Mutating a nanobody against a clostridial transcriptional repressor

The target was a transcriptional repressor from Clostridia, or possibly one domain of it: MWSSEDMIQELRNRGKRITKQRKIMVDVIAAKRTGDFKEIYYEISKKDPAIGQATVYRMLLTLEEIGAIQRIQGYVVNDNYSCISA

The starting binder was a nanobody (VHH): QVQLQESGGGLVQSGGSLRLSCAASRNILDFVAIGWYRQAPGNQRELVASIFSDGSTLYVDSVKGRFTISRDIAENTVYLQMNSLNPEDTAVYYCKGFLVLRPGSYDYWGKGTQVTVSS

The predicted pose of the binder on its target:
Amino acid sequence: MWSSEDMIQELRNRGKRITKQRKIMVDVIAAKRTGDFKEIYYEISKKDPAIGQATVYRMLLTLEEIGAIQRIQGYVVNDNYSCISA
Amino acid sequence: QVQLQESGGGLVQSGGSLRLSCAASRNILDFVAIGWYRQAPGNQRELVASIFSDGSTLYVDSVKGRFTISRDIAENTVYLQMNSLNPEDTAVYYCKGFLVLRPGSYDYWGKGTQVTVSS
């Protein structure tokens, strides 16, 4: 099961700098395990109002590309910890 | 109603270039993101590149350095410049827009344009 730390470690492995905003987004996404975009955006914006919708959506696309989430009308965090090929 | 229409596909030799266009029926800045996806026969549809409302971009590794996503806000159009094409780029290319509206958030897909790269 992908934890917040697993997501952060894989982002680092792919050369992404882990900013405060990226950590906030990953922590919210992992904690909710599932949700639609508006729910996730609302929770993230409560923690940091400077994080815009484009920034949140980019994170979702990035996490989907590494295999941490699936996008089927919203998202679900995968139960099996396995990275899609690098 | 939201509509996206792709154009610019075709047949090109390996090493060649194509420019795809995605014309939107509304202001492209209303979308959180507009992106290009592709699907080769027997494969799942995959992300190629995305441009976000703030102007930032995202590319998958297989196209970095060869493809460029851009937009013309006045023309409500997103482009994909594809250079150094190889046969593995052969696919149907789809434009997708992600839009947040009051009842929910939605993906809108174009009908696709075929890109064929001959060896």
């Amino acid at each position: 099961m992908w934890s917040s730390e697993d997501m952060i470690q894989e982002l680092r492995n792919r050369g992404k700098r882990i900013t405060k905003q990226r950590k906030i987004m990953v922590d919210v996404i992992a904690a909710k395990r599932t949700g639609d975009f508006k729910e996730i955006y609302y929770e993230i914006s409560k923690k940091d109002p400077a994080i815009g919708q484009a920034t949140v959506y980019r994170m979702l696309l990035t996490l989907e590309e590494i295999g941490a989430i699936q996008r089927i009308q919203g998202y679900v965090v995968n139960d099996n910890y396995s990275c899609i090929s690098a | 109603q939201v509509q996206l229409q792709e154009s610019g596909g075709g047949l090109v030799q390996s090493g060649g270039s194509l420019r795809l266009s995605c014309a939107a029926s509304r202001n492209i800045l209303d979308f959180v993101a507009i992106g290009w996806y592709r699907q080769a026969p027997g494969n799942q549809r995959e992300l190629v590149a995305s441009i976000f409302s703030d102007g930032s971009t995202l590319y998958v590794d297989s196209v970095k350095g060869r493809f460029t996503i851009s937009r013309d806000i006045a023309e409500n159009t997103v482009y994909l410049q594809m250079n150094s094409l190889n046969p593995e780029d052969t696919a149907v290319y789809y434009c997708k827009g992600f839009l947040v509206l009051r009842p929910g958030s939605y993906d809108y897909w174009g009908k696709g344009t075929q890109v064929t790269v001959s060896s």

The modelled site lay mostly on the target's helices, taking in Phe37, Lys38 and the stretch from Gln53 to Glu65, with Arg71 on a strand. All three of the nanobody's CDR loops reached it, along with part of the framework. Residues are numbered sequentially along each chain, without an antibody numbering scheme. Each round made one mutation in the template, the best design up to that point, and was judged against it. All structures and binding outcomes were predicted by computer, and none was measured.

In round 1, Val100 to Ser in CDR3 was predicted to be deleterious. The valine had rested against the target's Phe37 and Lys38, whereas the serine variant could not be placed reliably on the target. An aromatic ring and the hydrocarbon stem of a lysine offer a greasy surface, which a small polar side chain probably covers poorly.

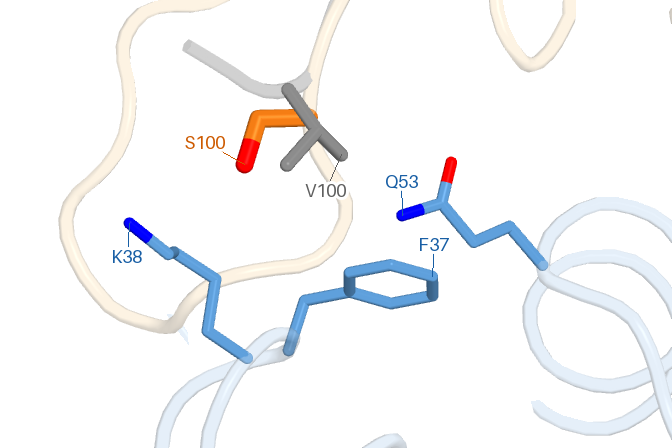
Val100 to Ser, overlaid on the template's pose beside Phe37, Lys38 and Gln53, with the old side chain gray, the new one orange and target residues blue. Each close-up shows one of several predicted models, with close polar atoms joined by dashes; some don't hold up in repeat predictions, and the text doesn't count them.

Round 2 changed Phe52 to Tyr in CDR2, and the variant was expected to be a much weaker binder. The phenylalanine had sat among the target's Ala54, Tyr57, Arg58 and Leu61. Tyrosine adds only a hydroxyl, yet no dependable binding arrangement emerged, suggesting that this spot lacked the room or a polar partner for it.

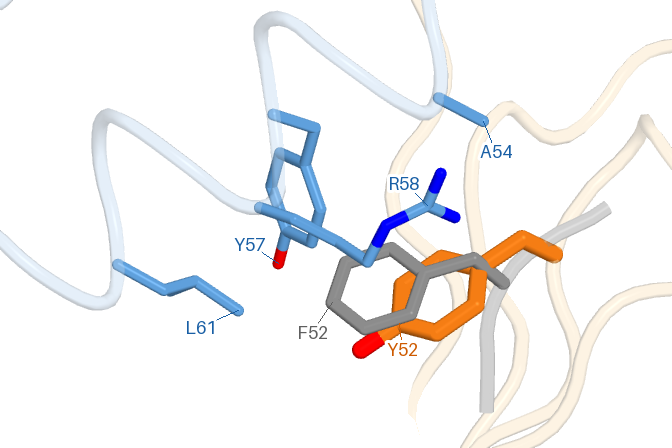
Phe52 to Tyr among the target's Ala54, Tyr57, Arg58 and Leu61.

Val100 to Leu, in round 3, was predicted to be neutral and was not kept. Leucine preserved the contacts with the target's Phe37 and Lys38. Nearby, the binder's Tyr106 came to lie against the target's Asp36 and hydrogen bond to it, while the binder's Arg102 lost its backbone hydrogen bond to Lys38. Taken with the serine result, this suggested that hydrophobic character mattered more here than exact shape.

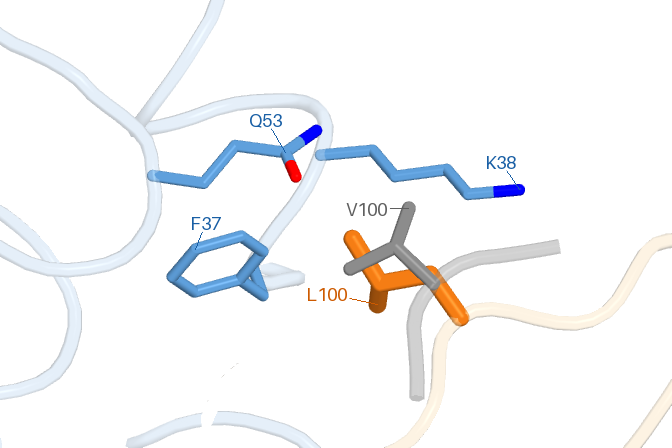
Val100 to Leu beside the target's Phe37, Lys38 and Gln53.

Round 4 changed Leu58 to Lys in CDR2, which was predicted to be beneficial. The leucine had contacted only the target's Leu61. Lysine kept that contact and added a hydrogen bond to the target's Thr62 and a salt bridge with Glu65. It probably suited the boundary between nonpolar and acidic surface because it combines a hydrocarbon stem with a positive tip. This variant became the template.

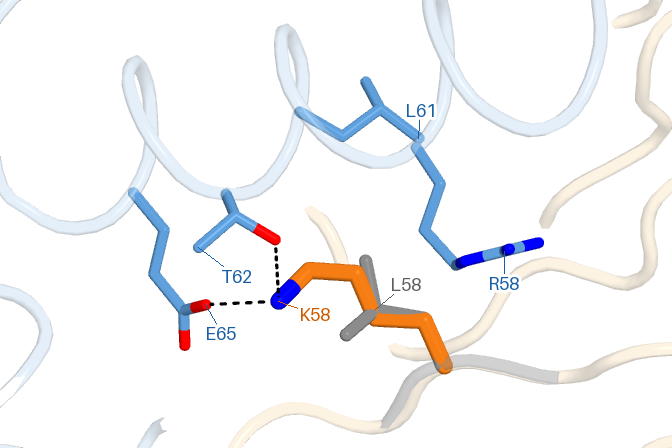
Leu58 to Lys with the target's Arg58, Leu61, Thr62 and Glu65.

In round 5, Asp107 to Ser in CDR3 was expected to hurt. The aspartate had formed a salt bridge with the target's Arg71, and the shorter, uncharged serine made no consistent contact in its place. Loss of that charge pair was the likeliest cause.

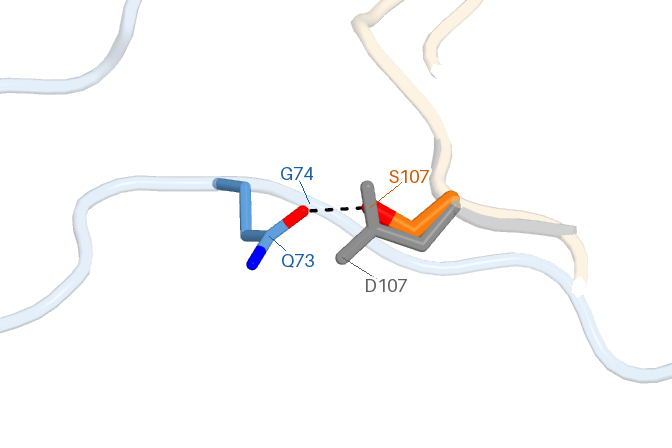
Asp107 to Ser near the target's Gln73 and Gly74, with the template overlaid on the variant's pose.

Val32 to Phe in CDR1, tested in round 6, was predicted to be strongly deleterious. Valine had fitted against the target's Gln53 and Tyr57, but with phenylalanine the position of the binder became uncertain. Since both residues are hydrophobic, the ring was probably too bulky for a space so close to the helix.

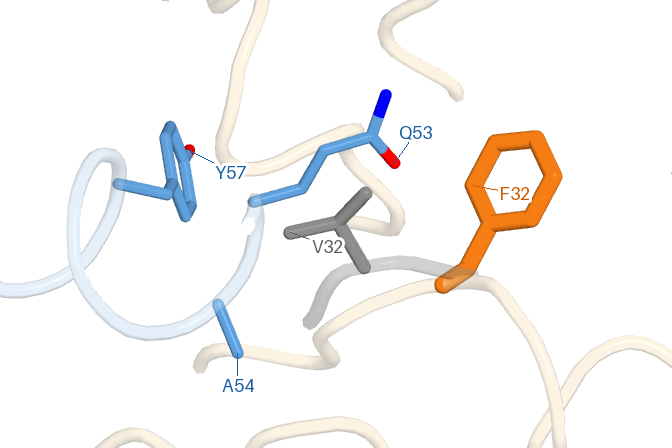
Val32 to Phe, overlaid on the template's pose beside the target's Gln53, Ala54 and Tyr57.

Round 7 replaced Asp54 with Trp in CDR2, and a far weaker binder was expected. In the template, the aspartate formed a salt bridge with the target's Arg58. The variant yielded no trustworthy model of the complex. Tryptophan both removed the charge and put a large ring into the loop, and either change may have been responsible.

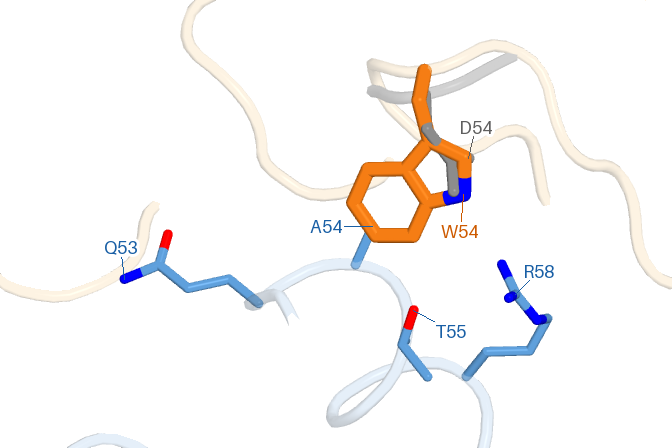
Asp54 to Trp, overlaid on the template's pose near the target's Gln53, Ala54, Thr55 and Arg58.

In round 8, the neighbouring CDR2 mutation Ser53 to Asp was expected to hurt badly. Serine had only grazed the target's Ala54, yet the aspartate variant found no convincing fit. So light a contact does not explain the loss, although the loop may need a small residue here to hold its shape.

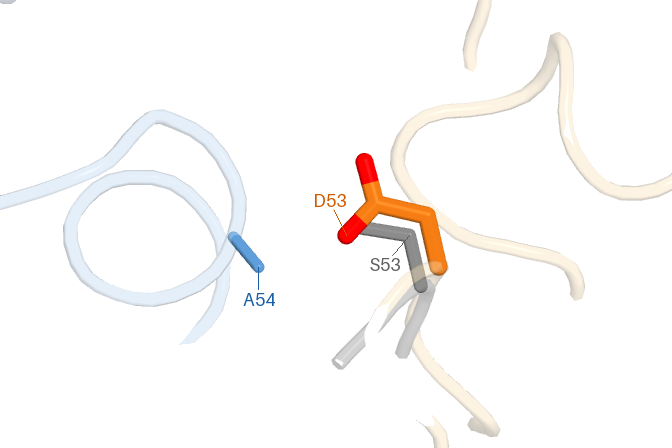
Ser53 to Asp beside the target's Ala54.

Ser105 to Glu in CDR3 was predicted to be neutral in round 9, leaving the template unchanged. Serine had brushed the target's Phe37 and Lys38, while glutamate made no lasting contact. The binder's Tyr106 gained a hydrogen bond to the target's Asp36 and settled against Asp36 and Phe37, but the binder's Leu101 and Arg102 lost their backbone hydrogen bonds to Lys38. The loop appeared to have traded one set of interactions for another of similar worth.

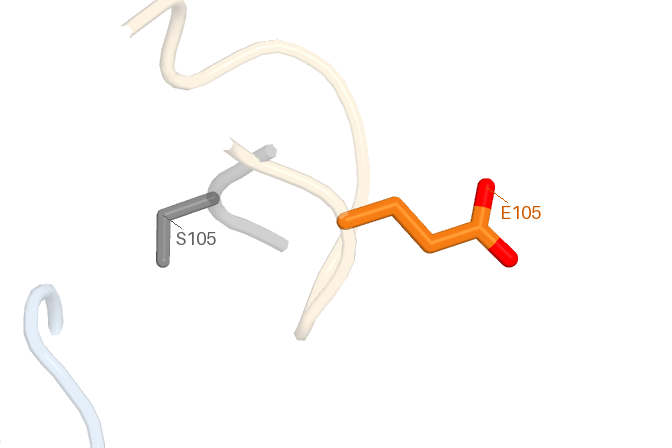
Ser105 to Glu, with the template overlaid on the variant's pose and no target residue near enough to draw.

Round 10 changed Ser56 to Trp in CDR2, giving what was expected to be a weaker binder. Serine had hydrogen bonded to the target's Arg58, whereas tryptophan simply lay against it. The binder's Lys58 also left the target's Leu61 and approached the like-charged Lys16, from which the binder's Lys64 moved away. The added surface apparently did not repay the lost hydrogen bond and these shifts.

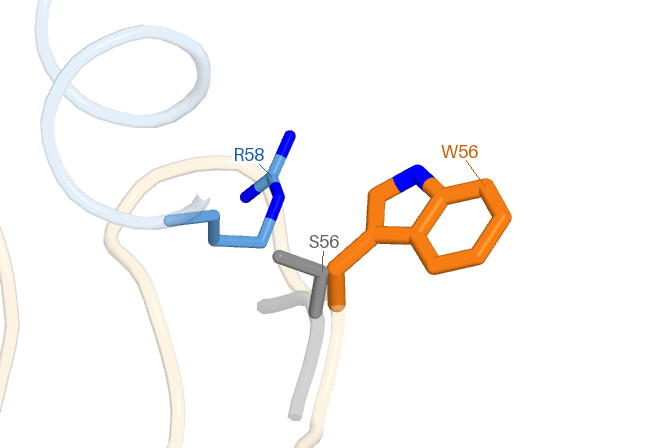
Ser56 to Trp beside the target's Arg58.

In round 11, Phe52 to Leu was predicted to be highly deleterious. The ring had been in contact with the target's Tyr57, Arg58 and Leu61, and without it the binder could not be positioned with any certainty. Leucine is hydrophobic but smaller and not flat. Together with the tyrosine result, this implied a close fit to the size and shape of phenylalanine.

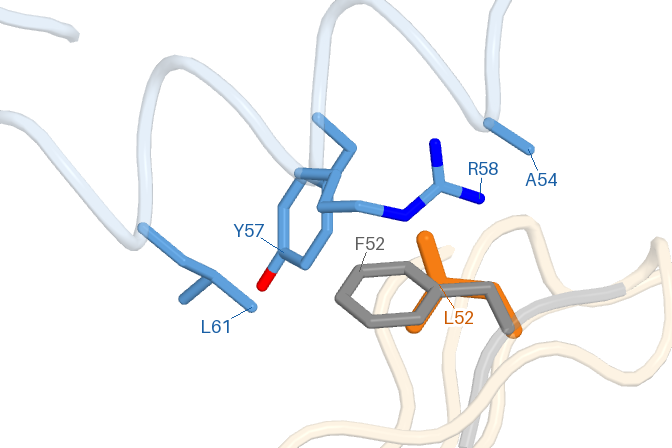
Phe52 to Leu among the target's Ala54, Tyr57, Arg58 and Leu61.

Round 12 introduced Pro103 to Glu in CDR3, which was expected to help. Both residues made only glancing contact with the target's Lys38, so the contacts did not account for the gain. A negative charge near that lysine may have been favorable, or removing proline may have freed the loop's backbone. The mutation joined Lys58 in the template.

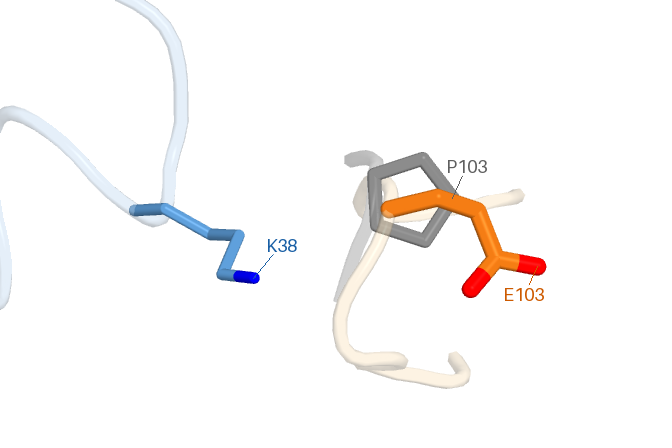
Pro103 to Glu near the target's Lys38.

Ala33 to Gly in CDR1, in round 13, was predicted to give a stronger binder. Alanine had pressed against the target's Tyr57, which glycine scarcely reached. Reduced contact does not itself explain an improvement, but removing the methyl group may have given the tyrosine room or let the loop settle more easily. Gly33 was carried forward with Lys58 and Glu103.

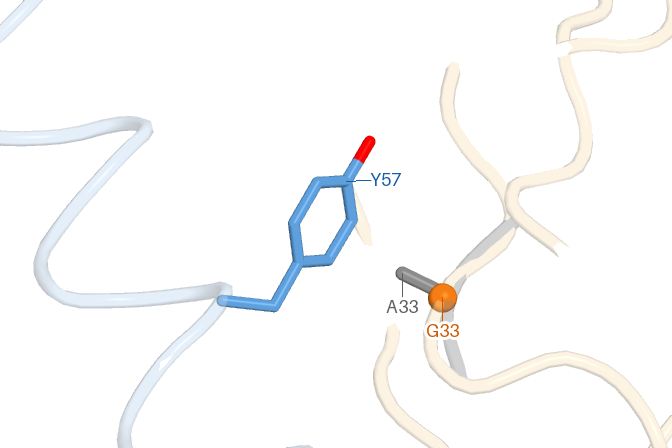
Ala33 to Gly beside the target's Tyr57.

In round 14, Glu103 to Asp was predicted to be neutral, and glutamate was retained. The shorter acid remained on the fringe of the target's Lys38, as before. Side-chain length thus seemed unimportant, but since both residues are acidic and neither is proline, the two explanations for the earlier gain remained open.

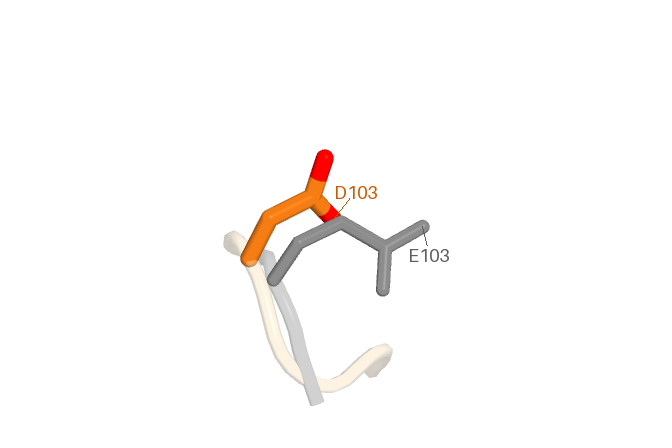
Glu103 to Asp, with no target residue within drawing distance.

Round 15 changed the binder's Lys58 to Arg, which was expected to hurt. Lysine had lain along the target's Leu61 and Thr62 and formed a salt bridge with Glu65. Arginine hydrogen bonded to Thr62 but gave up Leu61 and Glu65, instead lying against the target's own Arg58 and hydrogen bonding to its backbone. The binder's Lys64 also moved away from the target's Lys16. Exchanging a salt bridge for a like-charged neighbour probably explained the decline.

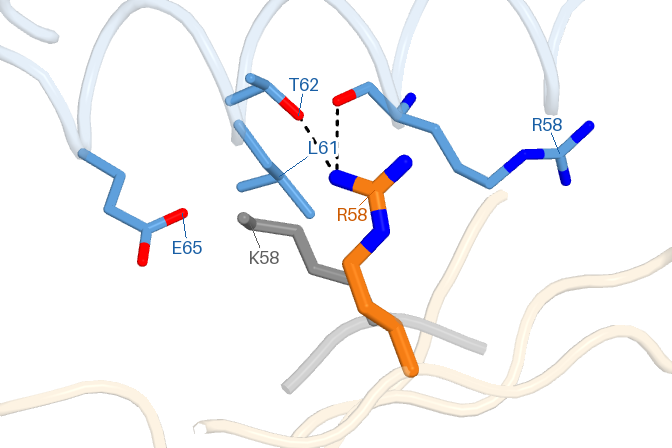
Lys58 to Arg with the target's Arg58, Leu61, Thr62 and Glu65.

Ser50 to Trp in CDR2 was predicted to be severely deleterious in round 16. Serine had only just reached the target's Leu61, whereas tryptophan made fuller contact with both Tyr57 and Leu61. However, the binder's Asp54 lost its contact with the target's Ala54. The large ring may have wedged the surfaces apart, disturbing more than it added.

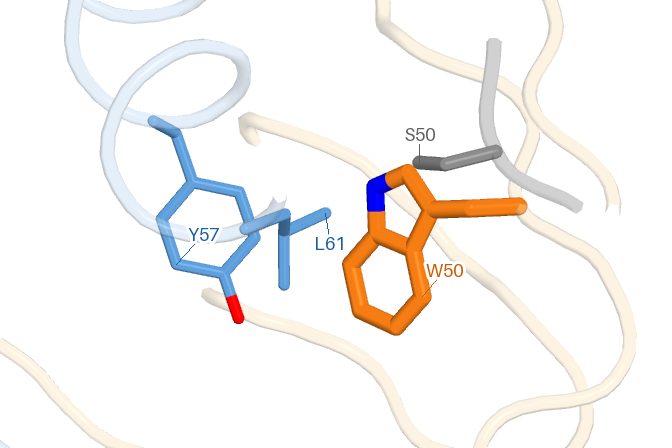
Ser50 to Trp beside the target's Tyr57 and Leu61.

In round 17, Phe98 to Tyr in CDR3 gave a variant expected to bind more weakly. Tyrosine kept the phenylalanine's contacts with the target's Phe37 and Tyr57 and also reached Arg71, so no lost contact explained the result. Its hydroxyl may have been partly buried without a hydrogen-bonding partner to compensate.

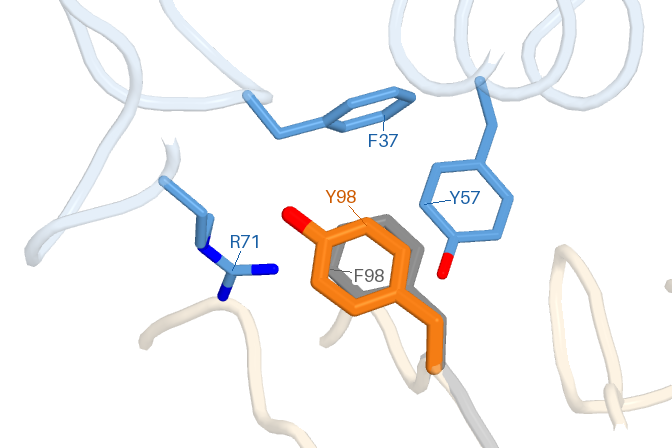
Phe98 to Tyr among the target's Phe37, Tyr57 and Arg71.

Round 18 repeated Val100 to Ser, now alongside Gly33, Lys58 and Glu103, and it was predicted to be strongly deleterious. Valine had again covered the target's Phe37 and Lys38, and serine again left the binder without a reliable placement. The intervening mutations did not appear to relieve the need for a hydrophobic residue here.

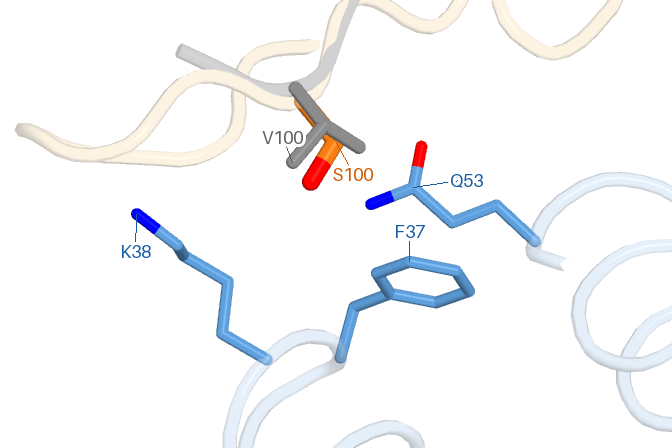
Val100 to Ser, overlaid on the template's pose by the target's Phe37, Lys38 and Gln53.

In round 19, Ser53 to Trp was expected to produce a much weaker binder. Tryptophan lay more fully against the target's Ala54 than serine had, but the binder's adjacent Asp54 lost its salt bridge with the target's Arg58. As aspartate had also fared badly here, the small serine probably helped to hold CDR2 in a shape that presented its neighbours to the target.

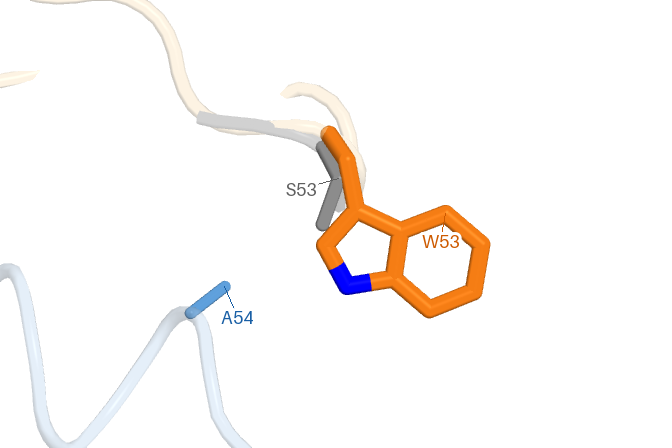
Ser53 to Trp beside the target's Ala54.

The best design overall was the template from round 13, carrying Ala33 to Gly, Leu58 to Lys and Pro103 to Glu. It was predicted to bind far better than the starting nanobody, although its modelled interface was only moderately certain.

Its sequence was: QVQLQESGGGLVQSGGSLRLSCAASRNILDFVGIGWYRQAPGNQRELVASIFSDGSTKYVDSVKGRFTISRDIAENTVYLQMNSLNPEDTAVYYCKGFLVLREGSYDYWGKGTQVTVSS

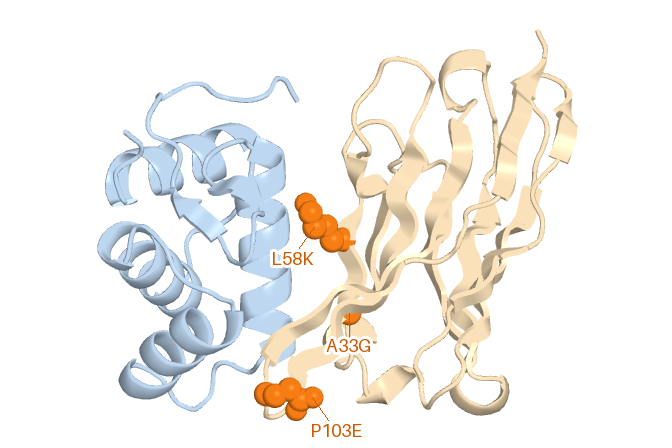
The whole final complex, with the target pale blue, the binder pale orange and the side chains that differ from the start shown as orange spheres.

Taken together, the predictions favored a closely fitted hydrophobic core over the target's Phe37, Tyr57 and Leu61. On the binder, this meant phenylalanine at 52 and 98, a compact valine at 32, and valine or leucine at 100. Around that core they favored specific polar partners: Asp54 and Ser56 for the target's Arg58, Asp107 for its Arg71, and lysine at 58 to reach across its Leu61 to Glu65. For less certain reasons, they preferred glycine to alanine at 33 and an acidic residue to proline at 103.

The predictions disfavored bulky rings at binder positions 32, 50, 53, 54 and 56, even where these added contact, as well as tyrosine at 52 or 98 and leucine at 52. Also to be avoided were aspartate at 53, arginine at 58 and serine at 100 or 107. In these models, the target favored a binder that kept its small residues small, its core nonpolar and its salt bridges paired.